# Side-chain swaps in a minibinder against a ComF family protein

The target is a ComF family protein.

Target sequence: MPYCSKCGGPIEGKCPRCREKLAFDRARGAFLYEGIVREIISLFKYQGQRKLSDLLAPYLLKPLSELGKPDFIVPLPLHPAKRRKRGFSQTEFLARSLSKLSGLPVRAPLIRVKNTKPQVKLPVEERKNNVRGAFALKEKERIKGKKVILIDDVMTTGHTLSEAARLLKRSGASPVYALVVAIGSMR

Starting minibinder, the first reference: MDLRKILYRFVEMLFSGNLTYYYAPPGAAKYWRKNKDEFERIFENGSDEELLEFLSEVAEEPAK

This is the structural model for those sequences.
Amino acid sequence: MPYCSKCGGPIEGKCPRCREKLAFDRARGAFLYEGIVREIISLFKYQGQRKLSDLLAPYLLKPLSELGKPDFIVPLPLHPAKRRKRGFSQTEFLARSLSKLSGLPVRAPLIRVKNTKPQVKLPVEERKNNVRGAFALKEKERIKGKKVILIDDVMTTGHTLSEAARLLKRSGASPVYALVVAIGSMR
Amino acid sequence: MDLRKILYRFVEMLFSGNLTYYYAPPGAAKYWRKNKDEFERIFENGSDEELLEFLSEVAEEPAK
């Protein structure tokens, strides 16, 4: 199955994500966001099953190898209100499990300052504006000159990851890549 | 939502090599078939925690 060399998503012709000027330099994922993978991701987000991160992280090793070794990996943060409601952050669990397998250090220099609507519930054309200004940095000096991989569970249009990547790049990170469990449709 | 049913279907996806896992490591289906008998024993007789621990350990084996 052909996939986009930049975003890692399946393509039939031109990649719709590549038409957007996304700030991350490359992205990869382990699965398509469909069928049973959607159910696994739902459990991962809402059921507090830390061992699910240990189950999923090994499948990130292959796409990680395509991105190359970063200086550190960065879990995409949840808004504090969502983290309080869930009692955990699935991206933090995932990053820690991947760190255990890969030896890569984990840093959390980003905070989420907007409690935005879920991207999958919005029309594609509204998703870019939904996440604008959603993040802030808390560790600017430790990012300069570093290769960074953002970790998230799902990428659909890439706008959430792009917003986080733009902020990291402004602080001197280069390149900034993204690594996700599942890649979804932009439609 | 039934955790064990979802995990069973996930394992079936891995065994089949179907289109629902896009970037799965090469040979993933063969690797999981090698562990099928132990999986079925734990699925039938073990707790949810034992099942999750087993699946996590089996998933780590190809990295070695």

All structures and binding changes described here are computed predictions, not measurements.

## Mutant 1: L52M

Binder L52, in helix 3, rests against target K51. In the prediction, L52M appears to compromise binding. Methionine keeps K51 and reaches target L52, but binder S56 loses its hydrogen bond to the backbone of target L55, and binder I6 loses target E39 and L43. The longer, more flexible chain may unsettle the fit.

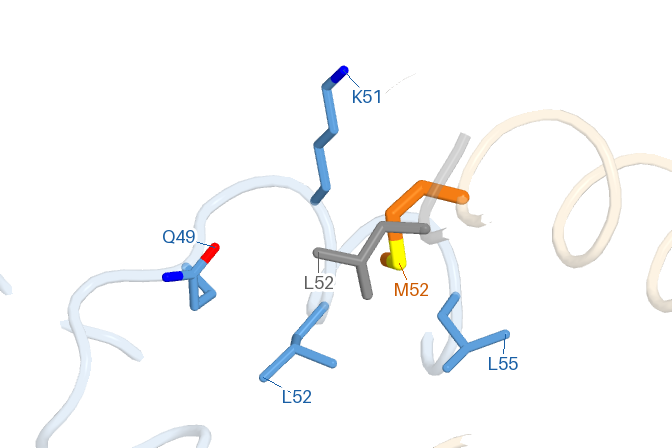
L52M near target Q49, K51, L52 and L55, with the old side chain gray, the new one orange and target residues blue. Here and below, any dashes link polar atoms that lie close in one sampled model; the description keeps to bonds found in a majority of the models.

## Mutant 2: Y22L + A28M

Binder loop residue Y22 touches target Y3 and L32, while A28 in helix 2 has no lasting contact. Judged against the reference, the pair confers improved predicted binding and is carried forward.

L22 lies against target A30, F31 and L32, making a backbone-to-backbone hydrogen bond with A30. Binder T20 pairs likewise with L32 and hydrogen-bonds to target E34. The smaller leucine may let the loop settle along the target. M28 stays clear of the target, but its share cannot be separated.

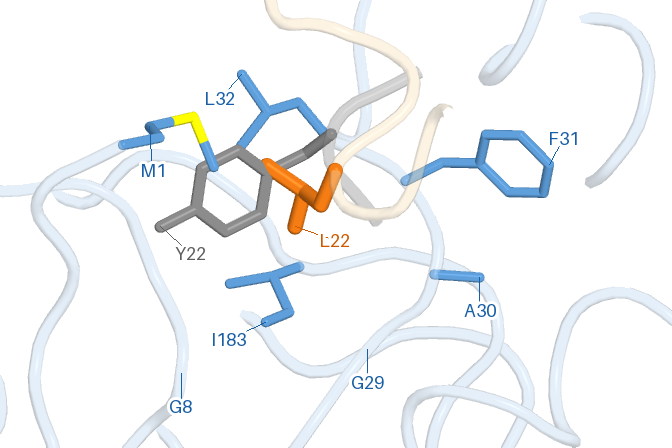
Y22L with target A30, F31, L32 and their neighbors.

## Mutant 3: L55A + A63N

Binder L55, in helix 3, touches target L55 and hydrogen-bonds through its backbone to target Y59; loop residue A63 has no regular partner. Predicted binding with L55A + A63N improves, giving a new reference.

A55 keeps the backbone bond, binder S56 now meets target L55, and the backbone of binder A59 bonds to Y59. Less bulk may let the helix seat better, although N63, still without a partner, could contribute.

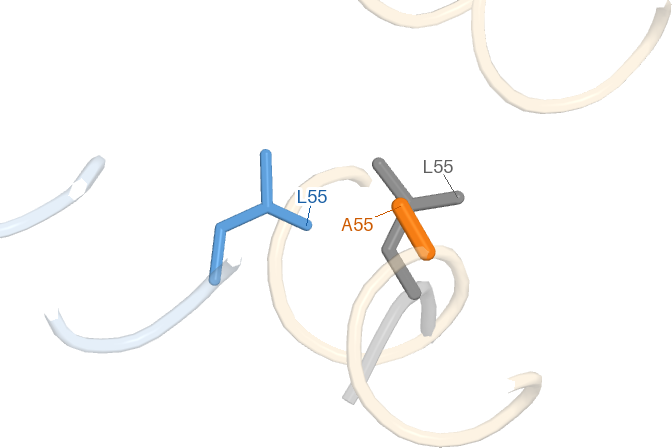
L55A beside target L55.

## Mutant 4: F10M + L22I

Binder F10, in helix 1, sits among target F31, I40, L55 and Y59; L22 contacts target Y3, A30, F31 and L32. The pair appears to compromise modelled binding severely and is dropped. I22 retains leucine's partners, whereas M10 loses F31. The missing aromatic contact is a plausible cause, though isoleucine's branch near the backbone could also strain the loop.

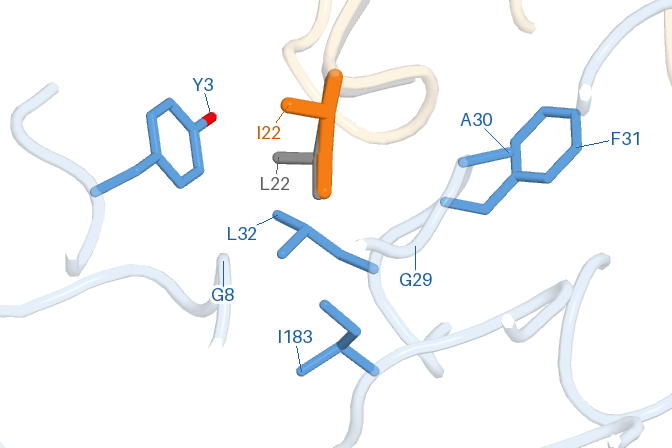
L22I with target Y3, A30, F31, L32 and their neighbors.

## Mutant 5: E61L

Binder E61, in the loop after helix 3, has no persistent target contact. Against the reference, E61L confers improved predicted binding and is kept.

The L61 backbone and binder N63 both hydrogen-bond to target K62, while binder A59 loses its backbone bond to target Y59. The leucine side chain finds no partner, so the benefit probably comes from repositioning the tail.

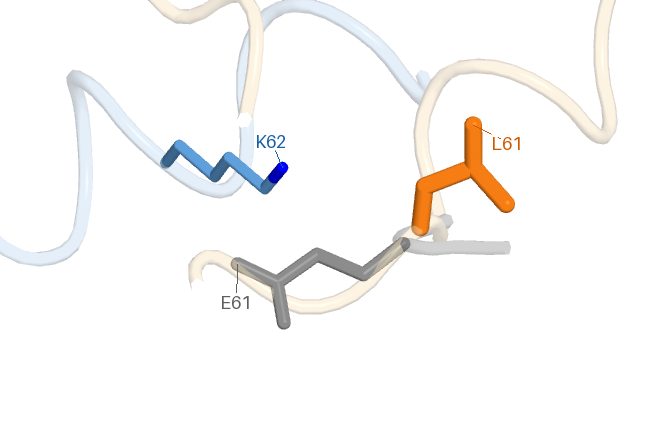
E61L beside target K62.

## Mutant 6: A59N

Binder A59, in helix 3, nestles against target P58 and Y59. Predicted binding with A59N worsens sharply. Asparagine keeps Y59 and hydrogen-bonds to the P58 backbone, but the tail's bonds to target K62 disappear. A larger, polar group seems to displace the tail.

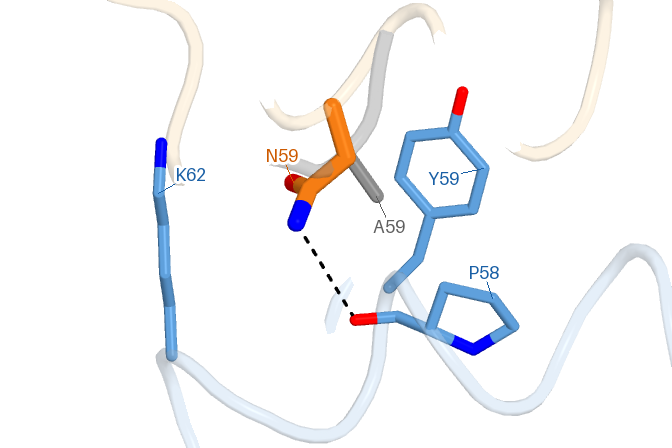
A59N with target P58, Y59 and K62.

## Mutant 7: A59T

A59T replaces the same methyl group facing target P58 and Y59. In the model it appears to compromise binding, though less than asparagine. Threonine keeps both partners, and binder D48 gains a salt bridge with target K51, so the contacts do not explain the decline. Both swaps suggest a tight site suited to small, helix-favoring alanine.

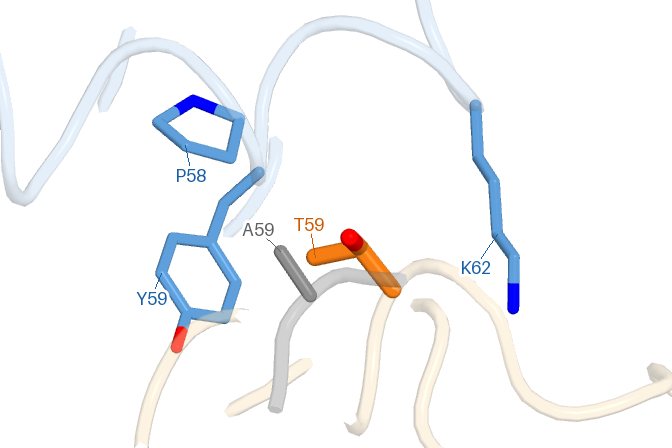
A59T with target P58, Y59 and K62.

## Mutant 8: M13I + Y21E

Binder M13, in helix 1, touches target F31 and I36, and loop residue Y21 lies against target F31 and Y59. Relative to the reference, the pair confers greatly diminished predicted binding. No reliable bound arrangement emerges. A charge between aromatic rings is probably costly, but the branched isoleucine may also fit poorly.

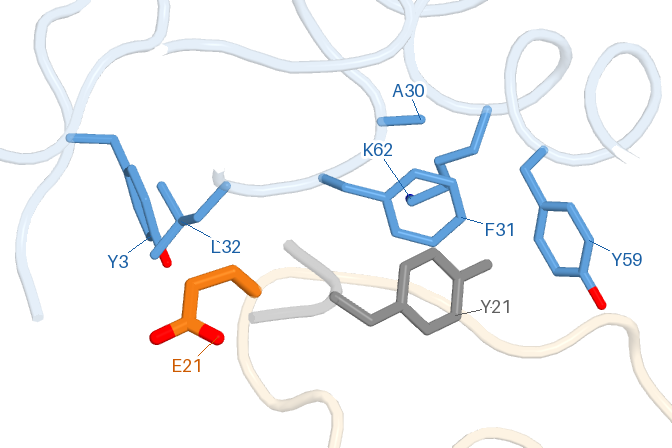
Y21E with target F31, Y59 and their neighbors.

## Mutant 9: F10Y + L22Q

Binder F10 occupies the patch around target F31 and I40, and L22 covers target A30, F31 and L32. Predicted binding with F10Y + L22Q worsens greatly, and the binder cannot be placed with confidence. Both swaps bring polar groups to largely nonpolar surroundings, so either could be responsible.

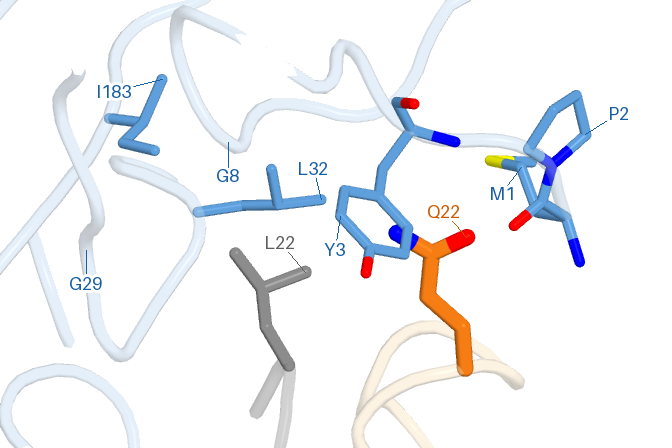
L22Q laid onto the reference pose, with target Y3, G29, L32 and their neighbors.

## Mutant 10: L19V + Y21F

In the binder loop, L19 touches target M1, and Y21 touches target F31 and Y59. The pair appears to compromise computed binding severely. V19 turns to F31 and F21 keeps tyrosine's partners, but binder T20 and Y23 lose their packing against target E34 and A30, respectively. The loop seems sensitive even to conservative swaps.

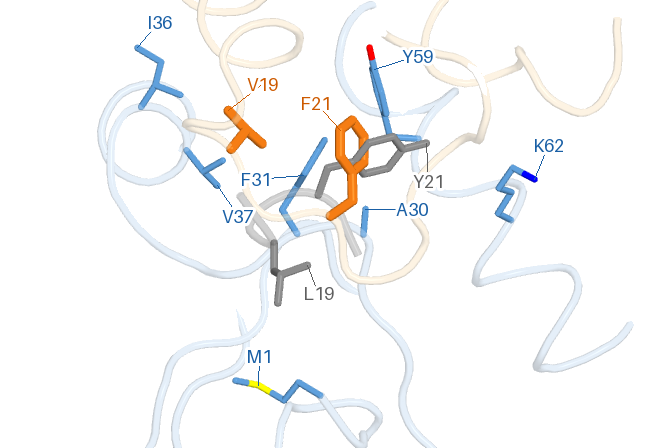
Y21F and L19V with target M1, F31, Y59 and their neighbors.

## Mutant 11: M1A + A55V

Binder M1 grazes target L43, and the A55 backbone bonds to target Y59. Compared with the reference, the pair confers much weaker predicted binding.

The binder shifts: A1 comes away, V55 meets target L55 without the backbone bond, and binder F10 loses Y59. With the earlier L55A result, this suggests that bulk at position 55 hinders seating, although neither swap is isolated.

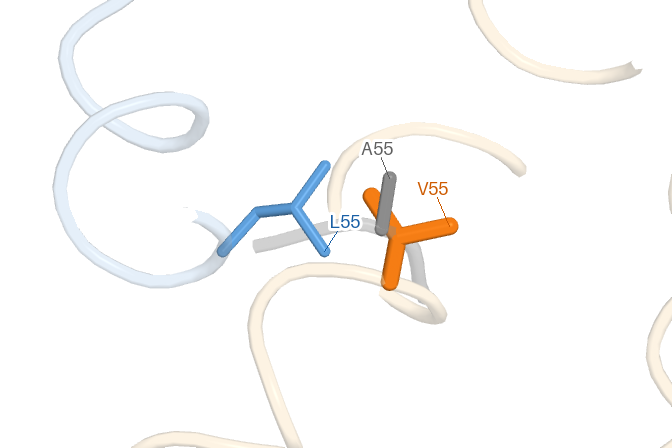
A55V beside target L55, with the old binder laid onto the new pose.

## Mutant 12: F10M + S56E

Binder F10 contacts target F31, I40, L55 and Y59, while S56 in helix 3 adjoins target L55. Modelled binding with F10M + S56E worsens sharply. M10 loses both aromatic partners, E56 only brushes L55, and the salt bridge from binder E49 to target K51 breaks. Losing F31 is common to both F10M mutants, though glutamate may add its own penalty.

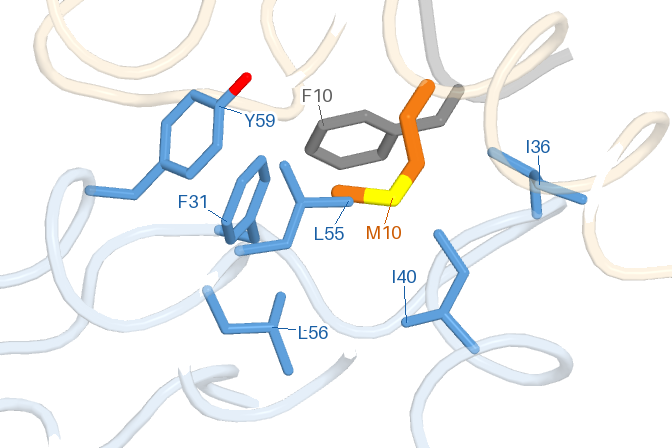
F10M with target F31, I36, I40, L55, L56 and Y59.

## Mutant 13: L14M + L61M

Binder L14, in helix 1, leans on target Y59, and the L61 backbone bonds to target K62. In the prediction, the pair appears to compromise binding heavily. M14 keeps Y59, while M61 loses the bond and only skims K62. A looser tail may contribute, but these small changes hardly explain so large a decline.

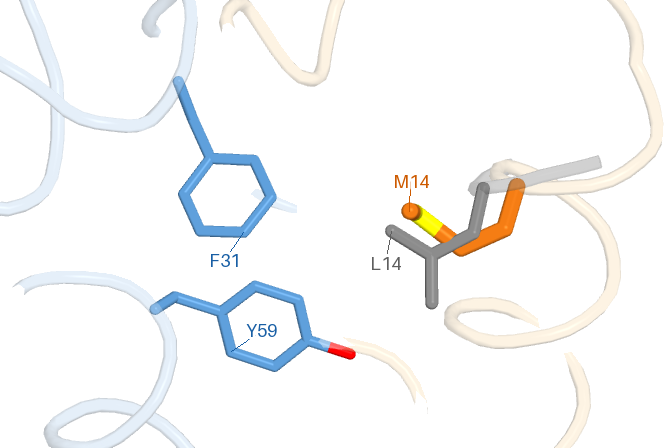
L14M with target F31 and Y59.

## Mutant 14: L14F + Y23F

Binder L14 touches target Y59; loop residue Y23 lies against target A30, K62, P63 and E66 and hydrogen-bonds to E66. Judged against the reference, the pair confers greatly diminished predicted binding. F14 keeps Y59, but F23 loses A30 and, lacking a hydroxyl, the E66 bond. That polar anchor probably matters, though F14 could also crowd its site.

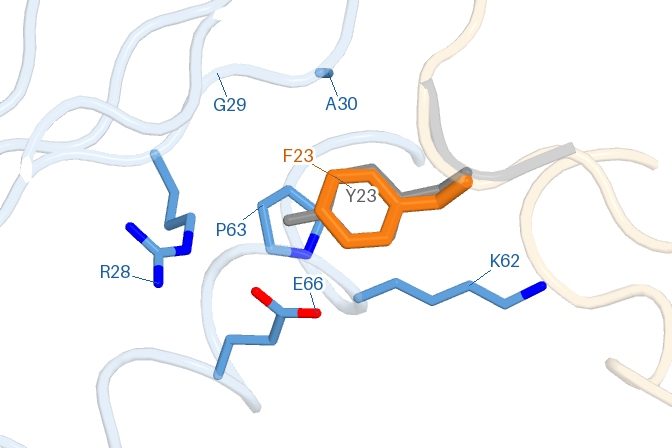
Y23F with target A30, K62, P63, E66 and their neighbors.

## Mutant 15: F10L + P25E

Binder F10 spans target F31, I40, L55 and Y59, while loop residue P25 sits at the edge of target K62. Predicted binding with F10L + P25E worsens greatly. E25 gains a salt bridge with K62, but L10 retains only L55. An exposed ion pair probably cannot repay the lost nonpolar packing, and removing proline may loosen the loop.

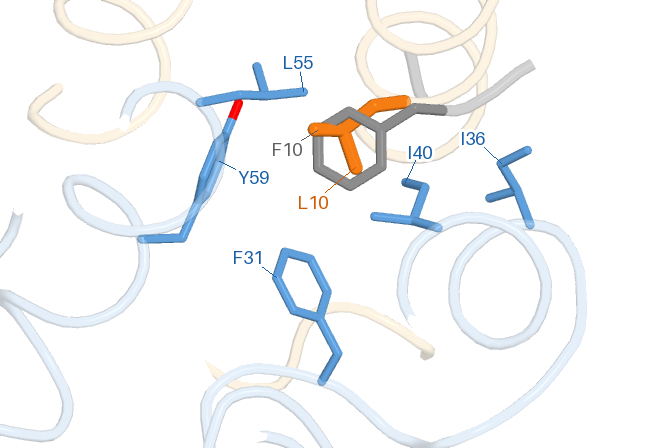
F10L with target F31, I36, I40, L55 and Y59.

## Mutant 16: L14Y + Y21M

Binder L14 and Y21 both contact target Y59, and Y21 also meets target F31. The pair appears to compromise modelled binding severely, leaving no dependable pose. Moving a ring from position 21 to 14 may disrupt the fit around Y59, but there are no trustworthy contacts to confirm this.

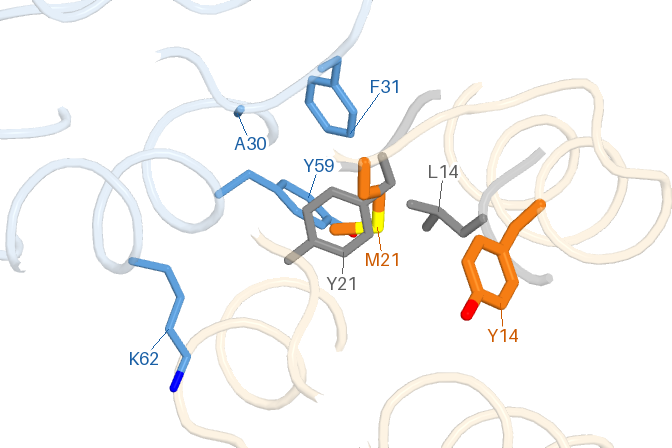
Y21M and L14Y with target A30, F31, Y59 and K62.

## Mutant 17: L14A + P25S

Binder L14 rests on target Y59, and P25 lightly contacts target K62. Against the reference, the pair confers much weaker predicted binding. A14 still reaches Y59, while S25 drifts from K62. Alanine presumably buries less surface and serine makes the loop more flexible; their effects cannot be separated.

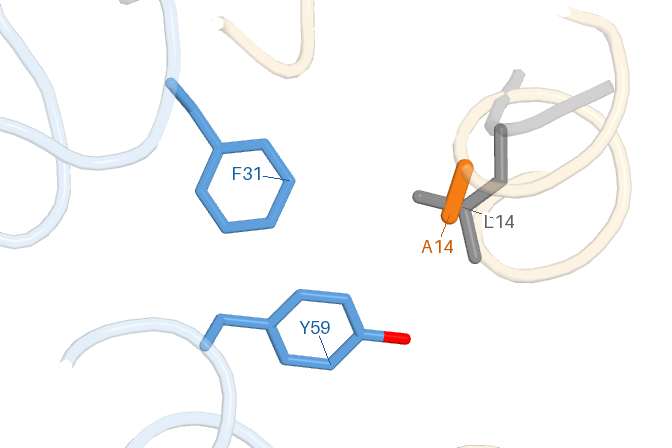
L14A with target F31 and Y59.

## The resulting design

Mutant 5 is the best overall, carrying Y22L + A28M + L55A + E61L + A63N. It is predicted to bind far better than the start, with a confidently modelled interface.

Final sequence: MDLRKILYRFVEMLFSGNLTYLYAPPGMAKYWRKNKDEFERIFENGSDEELLEFASEVAELPNK

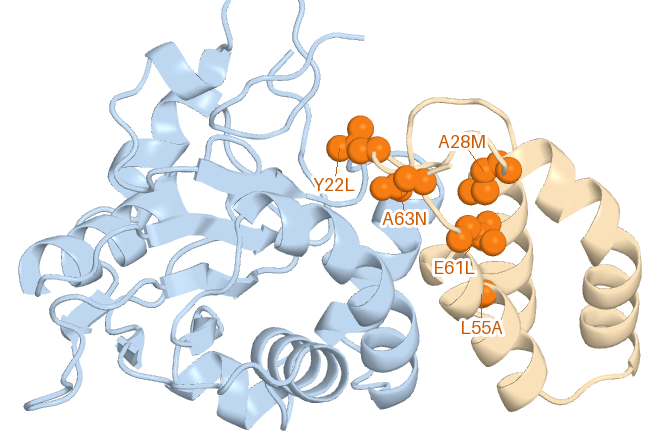
The final complex, with the target pale blue, the binder pale orange and side chains that differ from the start as orange spheres.

## What the target wants

The predictions favor nonpolar coverage of target F31, I36, I40, L55 and Y59 by binder helix 1, with phenylalanine at 10 flanked by I6, M13 and L14. Binder R9 and E49 add salt bridges to target E39 and K51.

They also favor a binder loop whose T20 and L22 pair with the backbone of target L32 and A30. Tyrosine at 21 covers target F31 and Y59, and tyrosine at 23 bonds to target E66. In helix 3, leucine suits 52 and alanine suits 55 and 59, while L61 and N63 hold the tail to target K62.

The changes to avoid are added bulk at binder 55 or 59, loss of the ring at 10 or the hydroxyl at 23, and new polar groups at the nonpolar contacts. Only the preferences at 52, 59 and 61 rest on single swaps; the others are inferred from paired swaps or modelled contacts.